# A nanobody against a Bacillales phage protein

Target, a phage protein from Bacillales: MRNKKLMEKVNDLGTQNLSTREHSTRVMIQIAIIMKAFGVKRDEINKPARDYEREITLSDDEIRKEFYSELKFLNRAKEKNDIDKIKEFKNGVHYFIDAVRFFNASLADEFETYVN

Starting nanobody (VHH): QVQLVESVGGLVQPGDSLRLSCAASGPHFERLSMAWFRQVPGKEREFVSHIDIFDDTKYADSVEGRFTISRDSAKRTVYLQMNTLAPEDTAAYYCAARRDLGVGYYKAGLYDSWGQGTLVTVSS

Predicted complex (target, then binder):
């Protein structure tokens, strides 16, 4: 992926209005997986981006491990029958999938099959 | 990683109460379990208390009934209310955090984020 396109996405997420807990949670989930997948460091954020081809640094299986970690929160909430946390963590899983779709639509489609 | 900052501790007398706080900054506070540990020089860090994302709490036997852990998610802060303090409670107190969802709450090695510690001295 072109580094300028990637850093535009990261910086746009970092400047979003965080006036609600749901907005803050969405931004934090999405920025975390995108930065981890491409090895983006905190000192690159909100700085001039060099134009080069940036390679993904996580394998599909490493991304799957991150996805299963998000599912674990939802599954624990279901075990506790905590209606509010079930809703919150289900939204978190969808935020994660939407972020993965930015750089790997096929893997995002796979993850969608786990959520109903 | 989450950054953790403990409140200033103190020097108190036996029987006194003291409340510690731990402010968290960084991502995913709502997905963190939080714990307090304490350490006397020359000894390993000792588990004190734990709170999970469902506000379920655990305590070391030595503090149960006297100490209370709580959380304020709006302030991103965890508290340790310490009542009926005794000289054996004298230690450096550390807050700790992790994403891990379940077991091993009493083992310091399972926590990946730590405060710098705050000293509590209970005089005799």
């Amino acid at each position: 992926m072109r580094n300028k396109k990637l850093m535009e996405k990261v910086n746009d997420l970092g400047t979003q209005n965080l006036s609600t807990r749901e907005h803050s949670t969405r931004v934090m989930i999405q920025i975390a997986i995108i930065m981890k997948a491409f090895g983006v460091k905190r000192d690159e954020i909100n700085k001039p981006a060099r134009d080069y081809e940036r390679e993904i640094t996580l394998s599909d299986d490493e991304i799957r491990k991150e996805f299963y970690s998000e599912l674990k929160f939802l599954n624990r909430a279901k075990e506790k029958n905590d209606i509010d946390k079930i809703k919150e963590f289900k939204n978190g899983v969808h935020y994660f999938i939407d972020a993965v779709r930015f750089f790997n639509a096929s893997l995002a489609d796979e993850f969608e099959t786990y959520v109903n | 990683q989450v950054q953790l900052v403990e409140s200033v501790g103190g020097l108190v007398q036996p029987g006194d109460s003291l409340r510690l706080s731990c402010a968290a900054s960084g991502p995913h506070f709502e997905r963190l379990s939080m714990a307090w540990f304490r350490q006397v020089p020359g000894k390993e860090r000792e588990f004190v208390s734990h709170i999970d994302i469902f506000d379920d709490t655990k305590y070391a036997d030595s503090v149960e009934g006297r100490f209370t852990i709580s959380r304020d998610s709006a302030k991103r802060t965890v508290y340790l209310q310490m009542n009926t303090l005794a000289p054996e409670d004298t230690a450096a107190y550390y807050c700790a955090a992790r994403r891990d969802l379940g077991v091993g709450y009493y083992k310091a090695g399972l926590y990946d984020s730590w405060g710098q510690g705050t000293l509590v001295t209970v005089s005799s």

The modelled site is almost entirely helical. It comprises target residues R21, T25, M28 and I29, then S69, E70, K72, F73, R76, A77 and K80, loop residue D82, and K85, E88, F89 and G92. Numbering runs sequentially along each chain, without an antibody scheme.

Every structure and outcome here is computed, and none comes from a binding measurement. Each step swaps nanobody residues in the working design, the best so far. That is initially the starting sequence, which has no reliable placement on the target.

## The CDR2 and CDR3 loops

Step 1. What happens with I53F in CDR2 and G102E in CDR3?

Result: The pair is computed to be unfavorable. It adds an aromatic ring and a negative charge, but neither version docks convincingly, so contacts cannot explain the difference.

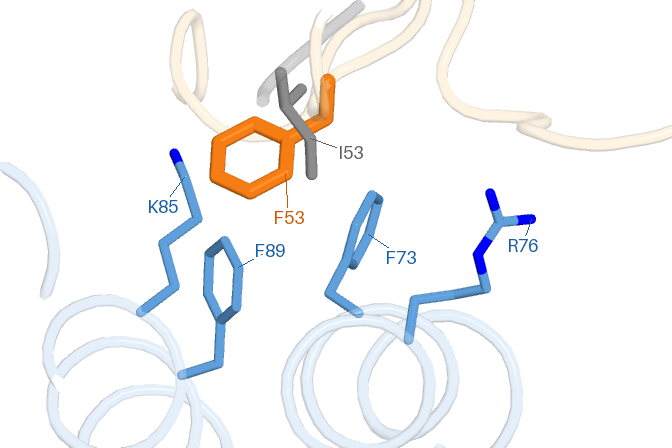
I53F near target F73, R76, K85 and F89, with the old side chain gray, the new one orange and target residues blue. The close-ups each come from a single predicted structure, whose polar contacts are dashed; the description keeps to bonds found in a majority of the models.

Step 2. How do F54L and D56G, both in CDR2, fare?

Result: The variant is a poorer predicted binder. A ring and a carboxylate are removed together, and placement stays too uncertain to blame either.

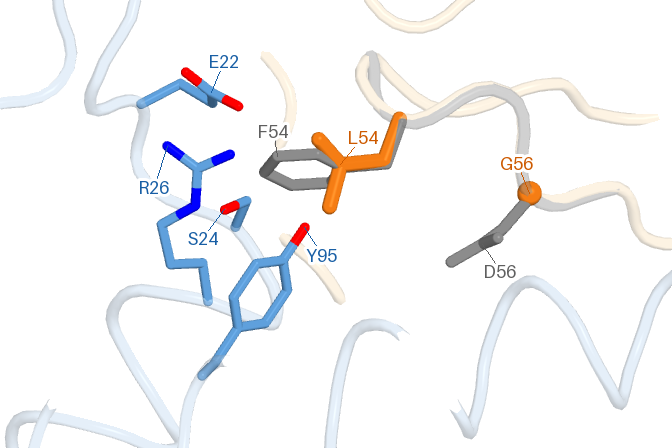
F54L and D56G with target E22, S24, R26 and Y95, the old binder overlaid on the new pose.

Step 3. What does G102M do in CDR3?

Result: It is expected to reduce affinity, and the pose remains unresolved. Methionine adds bulk and restricts the backbone, which the loop may tolerate poorly here.

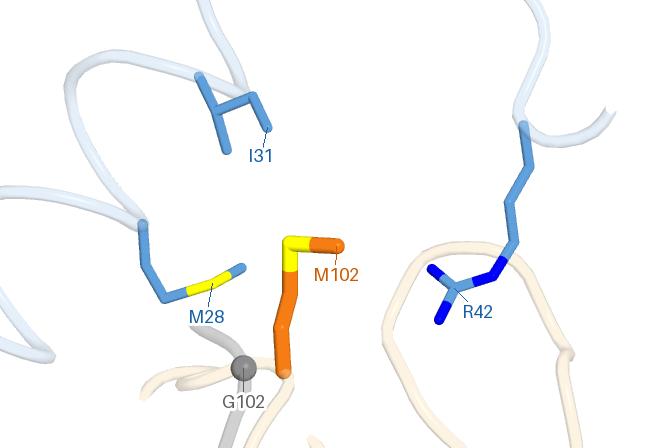
G102M with target M28, I31 and R42, the old binder overlaid on the new pose.

Step 4. What about L101P, next door?

Result: This swap is predicted to stabilize the complex and enters the working design. A credible pose appears, with the P101 backbone hydrogen-bonding to target K72. Proline limits backbone rotation and may help organize CDR3 in this sequence context.

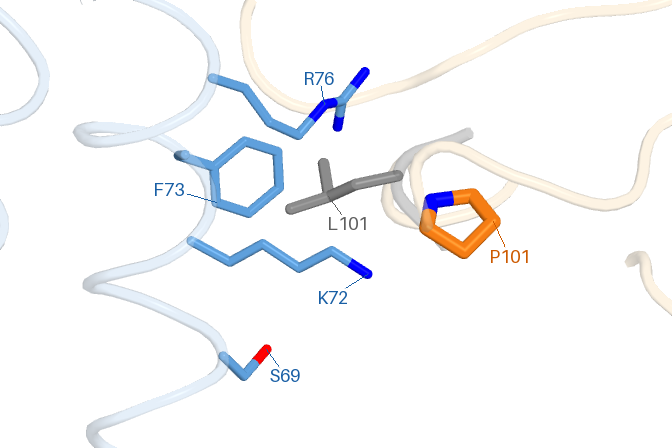
L101P beside target S69, K72, F73 and R76.

## CDR2 and the target surface from R76 to K85

Step 5. What follows from D52V and F54V in CDR2?

Result: A large predicted loss, with no dependable pose left. Binder D52 only grazed target R76, whereas binder F54 lay against target R76, A77, K80 and K85. Losing the ring is the likelier cause, though the pairing leaves that open.

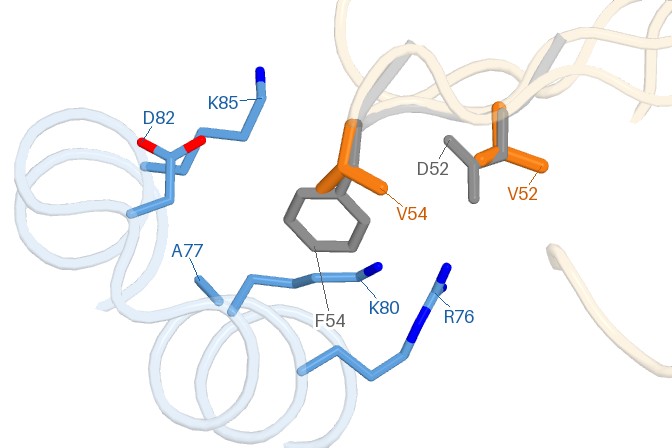
D52V and F54V overlaid on the earlier pose, near target R76, A77, K80, D82 and K85.

Step 6. How does F54A behave alone?

Result: It is expected to reduce affinity sharply, and the docking becomes uncertain. Arginine and lysine carry their charges on long hydrocarbon stems, which, with target A77, offer a nonpolar bed for a phenyl ring. Alanine's methyl group presumably covers too little of it.

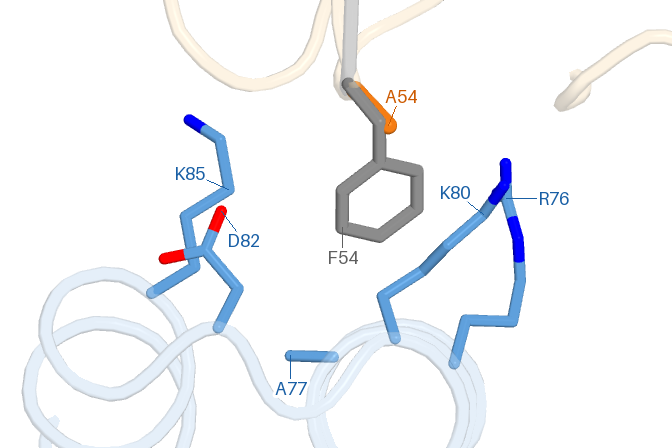
F54A overlaid on the earlier pose, near target R76, A77, K80, D82 and K85.

Step 7. What comes of F54W with R99T in CDR3?

Result: The combination is computed to be strongly unfavorable and has no settled pose. Tryptophan may crowd the space F54 filled. Threonine, meanwhile, cannot reproduce binder R99's salt bridge to target E70 and is much shorter for reaching target F73. Either swap could be responsible.

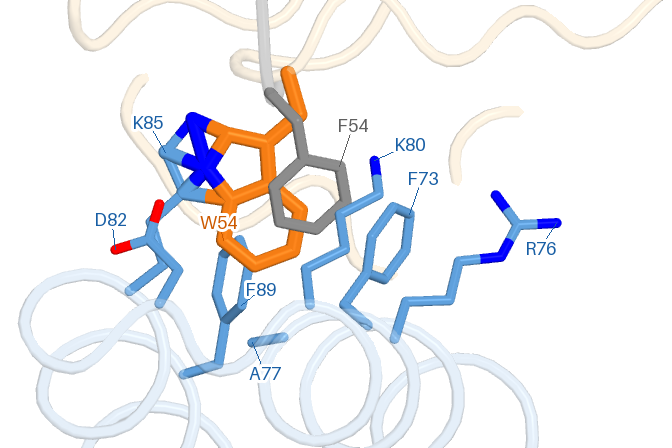
F54W among target F73, R76, A77, K80, D82, K85 and F89.

Step 8. And H28W in CDR1 with F54Q?

Result: This is a far poorer predicted binder, with no trustworthy placement. Binder H28 rested on target M28 and I29, and tryptophan is considerably bulkier. Glutamine replaces the F54 ring with a flexible polar chain, which might account for the loss by itself.

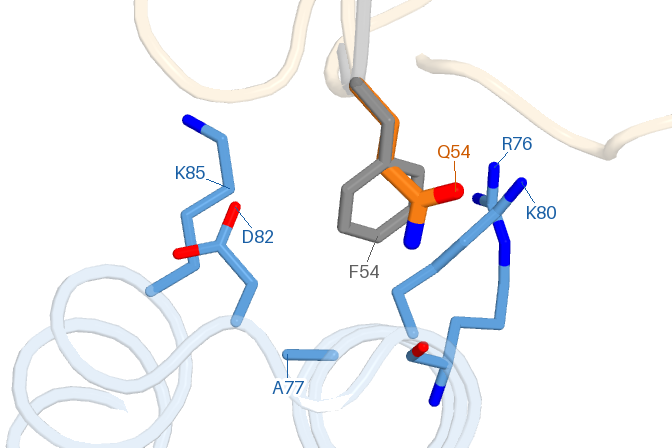
F54Q overlaid on the earlier pose, near target R76, A77, K80, D82 and K85.

## CDR1 and the neighboring loops

Step 9. What is the effect of P27Q in CDR1?

Result: It is predicted to destabilize the complex. Binder P27 sat against target M28, and with glutamine the pose is no longer reliable. A longer, polar side chain may fit badly beside that methionine.

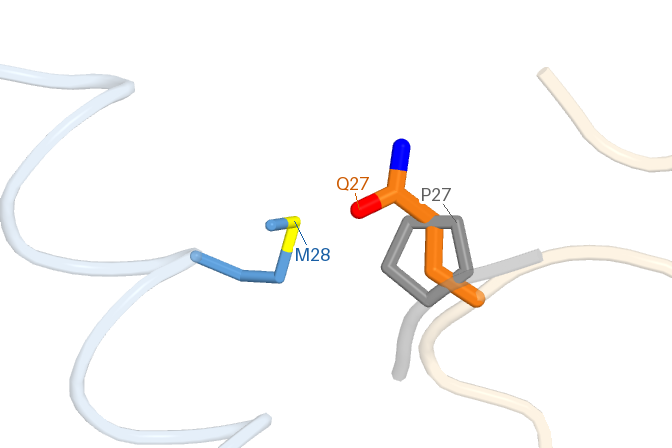
P27Q beside target M28.

Step 10. How do G26Q in CDR1 and I53V in CDR2 fare?

Result: Together they give a predicted gain, and both are kept. Position 26 has no lasting target contact before or after. Binder V53 retains isoleucine's packing against target F73 and F89 and adds a backbone hydrogen bond to target K85. Binder F54 now reaches target F89, while binder E30 loses touch with target E88. The smaller valine may let CDR2 sit closer, but neither swap is tested alone.

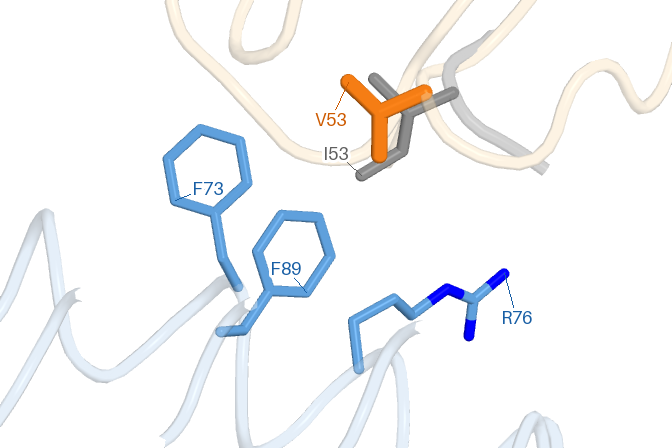
I53V beside target F73, R76 and F89.

Step 11. What does F54H do in CDR2?

Result: The swap is computed to be highly unfavorable, and the pose dissolves. Binder F54 was contacting target R76, A77, K80, D82, K85 and F89. Histidine is aromatic but smaller and more polar, suggesting that this pocket needs hydrophobic surface as well as a flat ring.

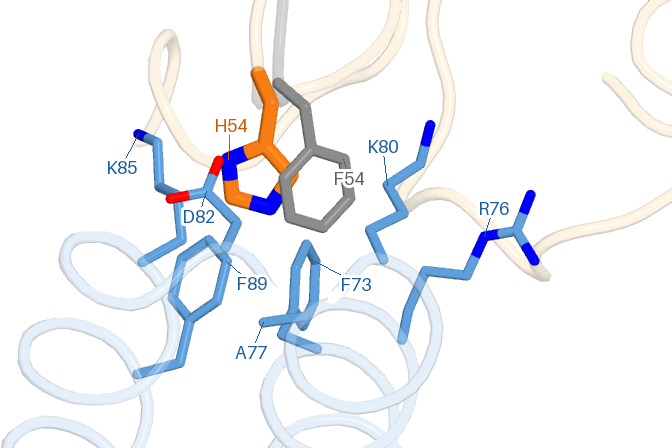
F54H overlaid on the earlier pose, among target F73, R76, A77, K80, D82, K85 and F89.

Step 12. What happens with E30Q in CDR1 and D100I in CDR3?

Result: The pair is expected to reduce affinity greatly, leaving placement in doubt. Binder E30 leaned on target R21, and binder D100 formed a salt bridge with target K72. Removing two negative charges may be costly on so basic a surface, though their shares cannot be separated.

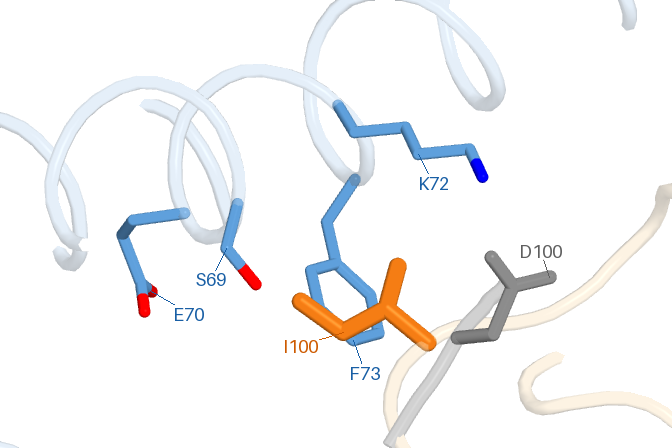
D100I overlaid on the earlier pose, near target S69, E70, K72 and F73.

Step 13. What about P27G in CDR1?

Result: The variant is a better predicted binder and becomes the working design. Proline's packing against target M28 fades to a slight touch with glycine, so contacts do not explain the gain. Glycine may permit a loop shape that neither proline nor glutamine adopts easily.

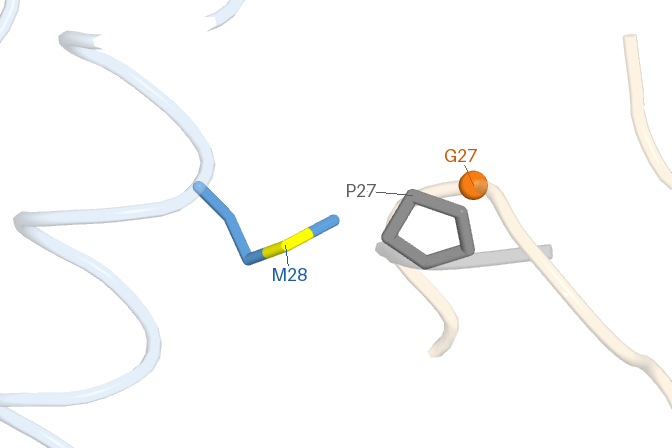
P27G beside target M28.

## CDR3 and the helix bearing target K72 and R76

Step 14. What does the reversal P101L do?

Result: Predicted affinity is essentially unchanged, and proline stays. Binder P101 packed against target K72, F73 and R76, while leucine just brushes R76. Binder D100 trades its salt bridge with target K72 for one with R76, adding a backbone hydrogen bond to R76 and packing against F73. Binder F54 loses contact with target D82. These shifts may cancel out, and proline appears dispensable in this background.

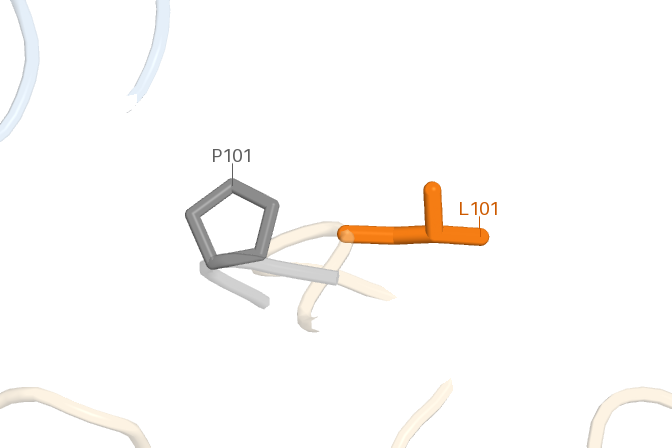
P101L with the old binder overlaid on the new pose and no target residue close enough to draw.

Step 15. What follows from F54W in CDR2 with D100Y?

Result: The two are predicted to destabilize the complex severely, and no clear pose survives. Tyrosine cannot replace binder D100's salt bridge to target K72, and tryptophan enlarges a ring already surrounded by target residues. Either change may be the cause.

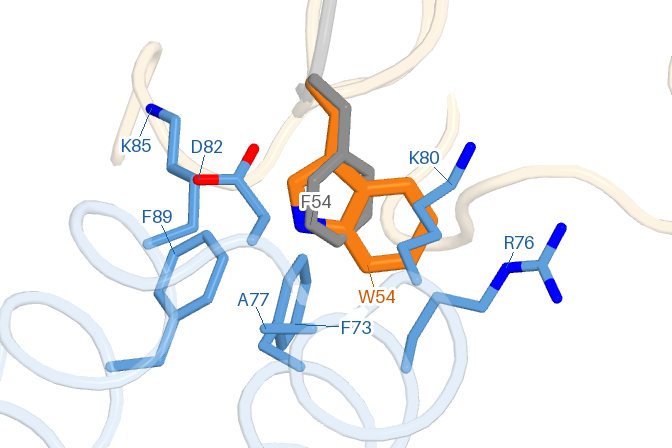
F54W overlaid on the earlier pose, among target F73, R76, A77, K80, D82, K85 and F89.

Step 16. How do V103Y and L110K, both in CDR3, fare?

Result: They are expected to enhance affinity and are carried forward. Binder V103 scarcely reached target R76, whereas Y103 packs against it and the binder's G102 backbone gains a hydrogen bond to it. Binder D100 loses its salt bridge to target K72, and binder P101 its packing on R76. Aromatic rings pair well with arginine's flat, charged end, so tyrosine is the plausible contributor. Position 110 makes no persistent target contact either way, but could act indirectly.

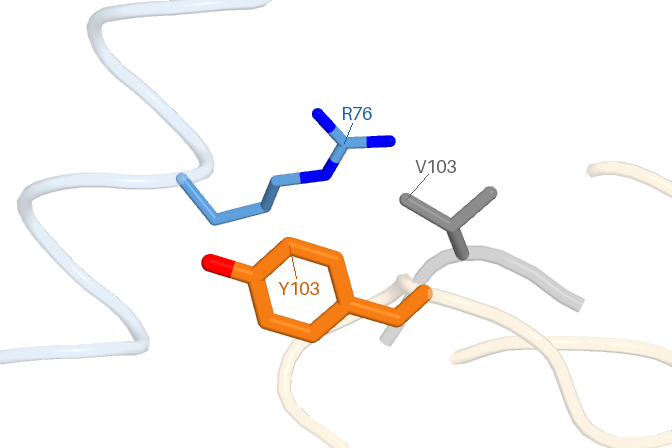
V103Y beside target R76.

Step 17. What comes of D56Y in CDR2 with D100I?

Result: A steep predicted loss, with the pose no longer dependable. Binder D56 had a salt bridge to target K80, while binder D100 only skimmed target F73. That points toward the broken bridge, although D100 could matter through overall charge or loop shape.

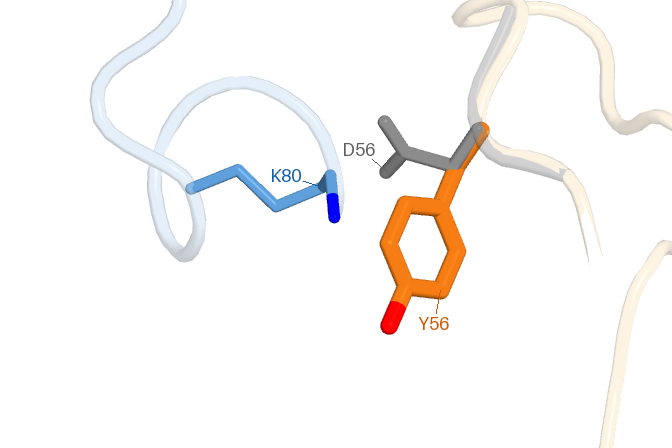
D56Y overlaid on the earlier pose, near target K80.

## The whole interface

The best design comes from step 16 and carries G26Q, P27G, I53V, L101P, V103Y and L110K. It is a far better predicted binder than the start, with a confidently modelled interface.

Final sequence: QVQLVESVGGLVQPGDSLRLSCAASQGHFERLSMAWFRQVPGKEREFVSHIDVFDDTKYADSVEGRFTISRDSAKRTVYLQMNTLAPEDTAAYYCAARRDPGYGYYKAGKYDSWGQGTLVTVSS

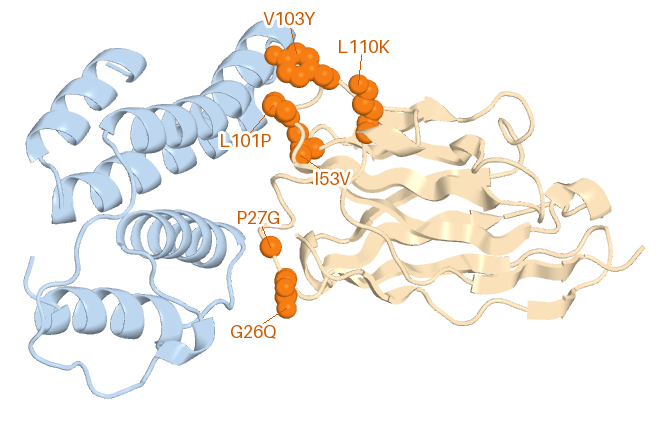
The final complex, with the target pale blue, the binder pale orange and side chains that differ from the start as orange spheres.

The predictions favor a hydrophobic CDR2 center. Phenylalanine at binder position 54 has the strongest support: it sits among target R76, A77, K80, D82, K85 and F89, and both alanine and histidine bring large predicted losses on their own. Beside it, the compact binder V53 covers target F73 and F89.

Around that center, the models favor complementary charges. Binder D56 pairs with target K80, while binder R31 and R99 both pair with target E70 and pack against F73. Binder R99 also hydrogen-bonds to target S69. In CDR3, the preferred arrangement has P101 against target K72 and F73, though leucine does about as well, with the G102 backbone and an aromatic Y103 engaging target R76. In CDR1, it has a flexible G27, H28 against target T25, M28 and I29, and E30 against target R21.

The predictions argue against replacing binder F54 or putting glutamine at 27. More tentatively, they discourage long side chains at 102 and removing the charges at 30, 56, 99 and 100, which were only changed alongside other swaps. Binder framework residue R71 remains close to the like charges of target R21 and K85, a possible repulsion that no step tests.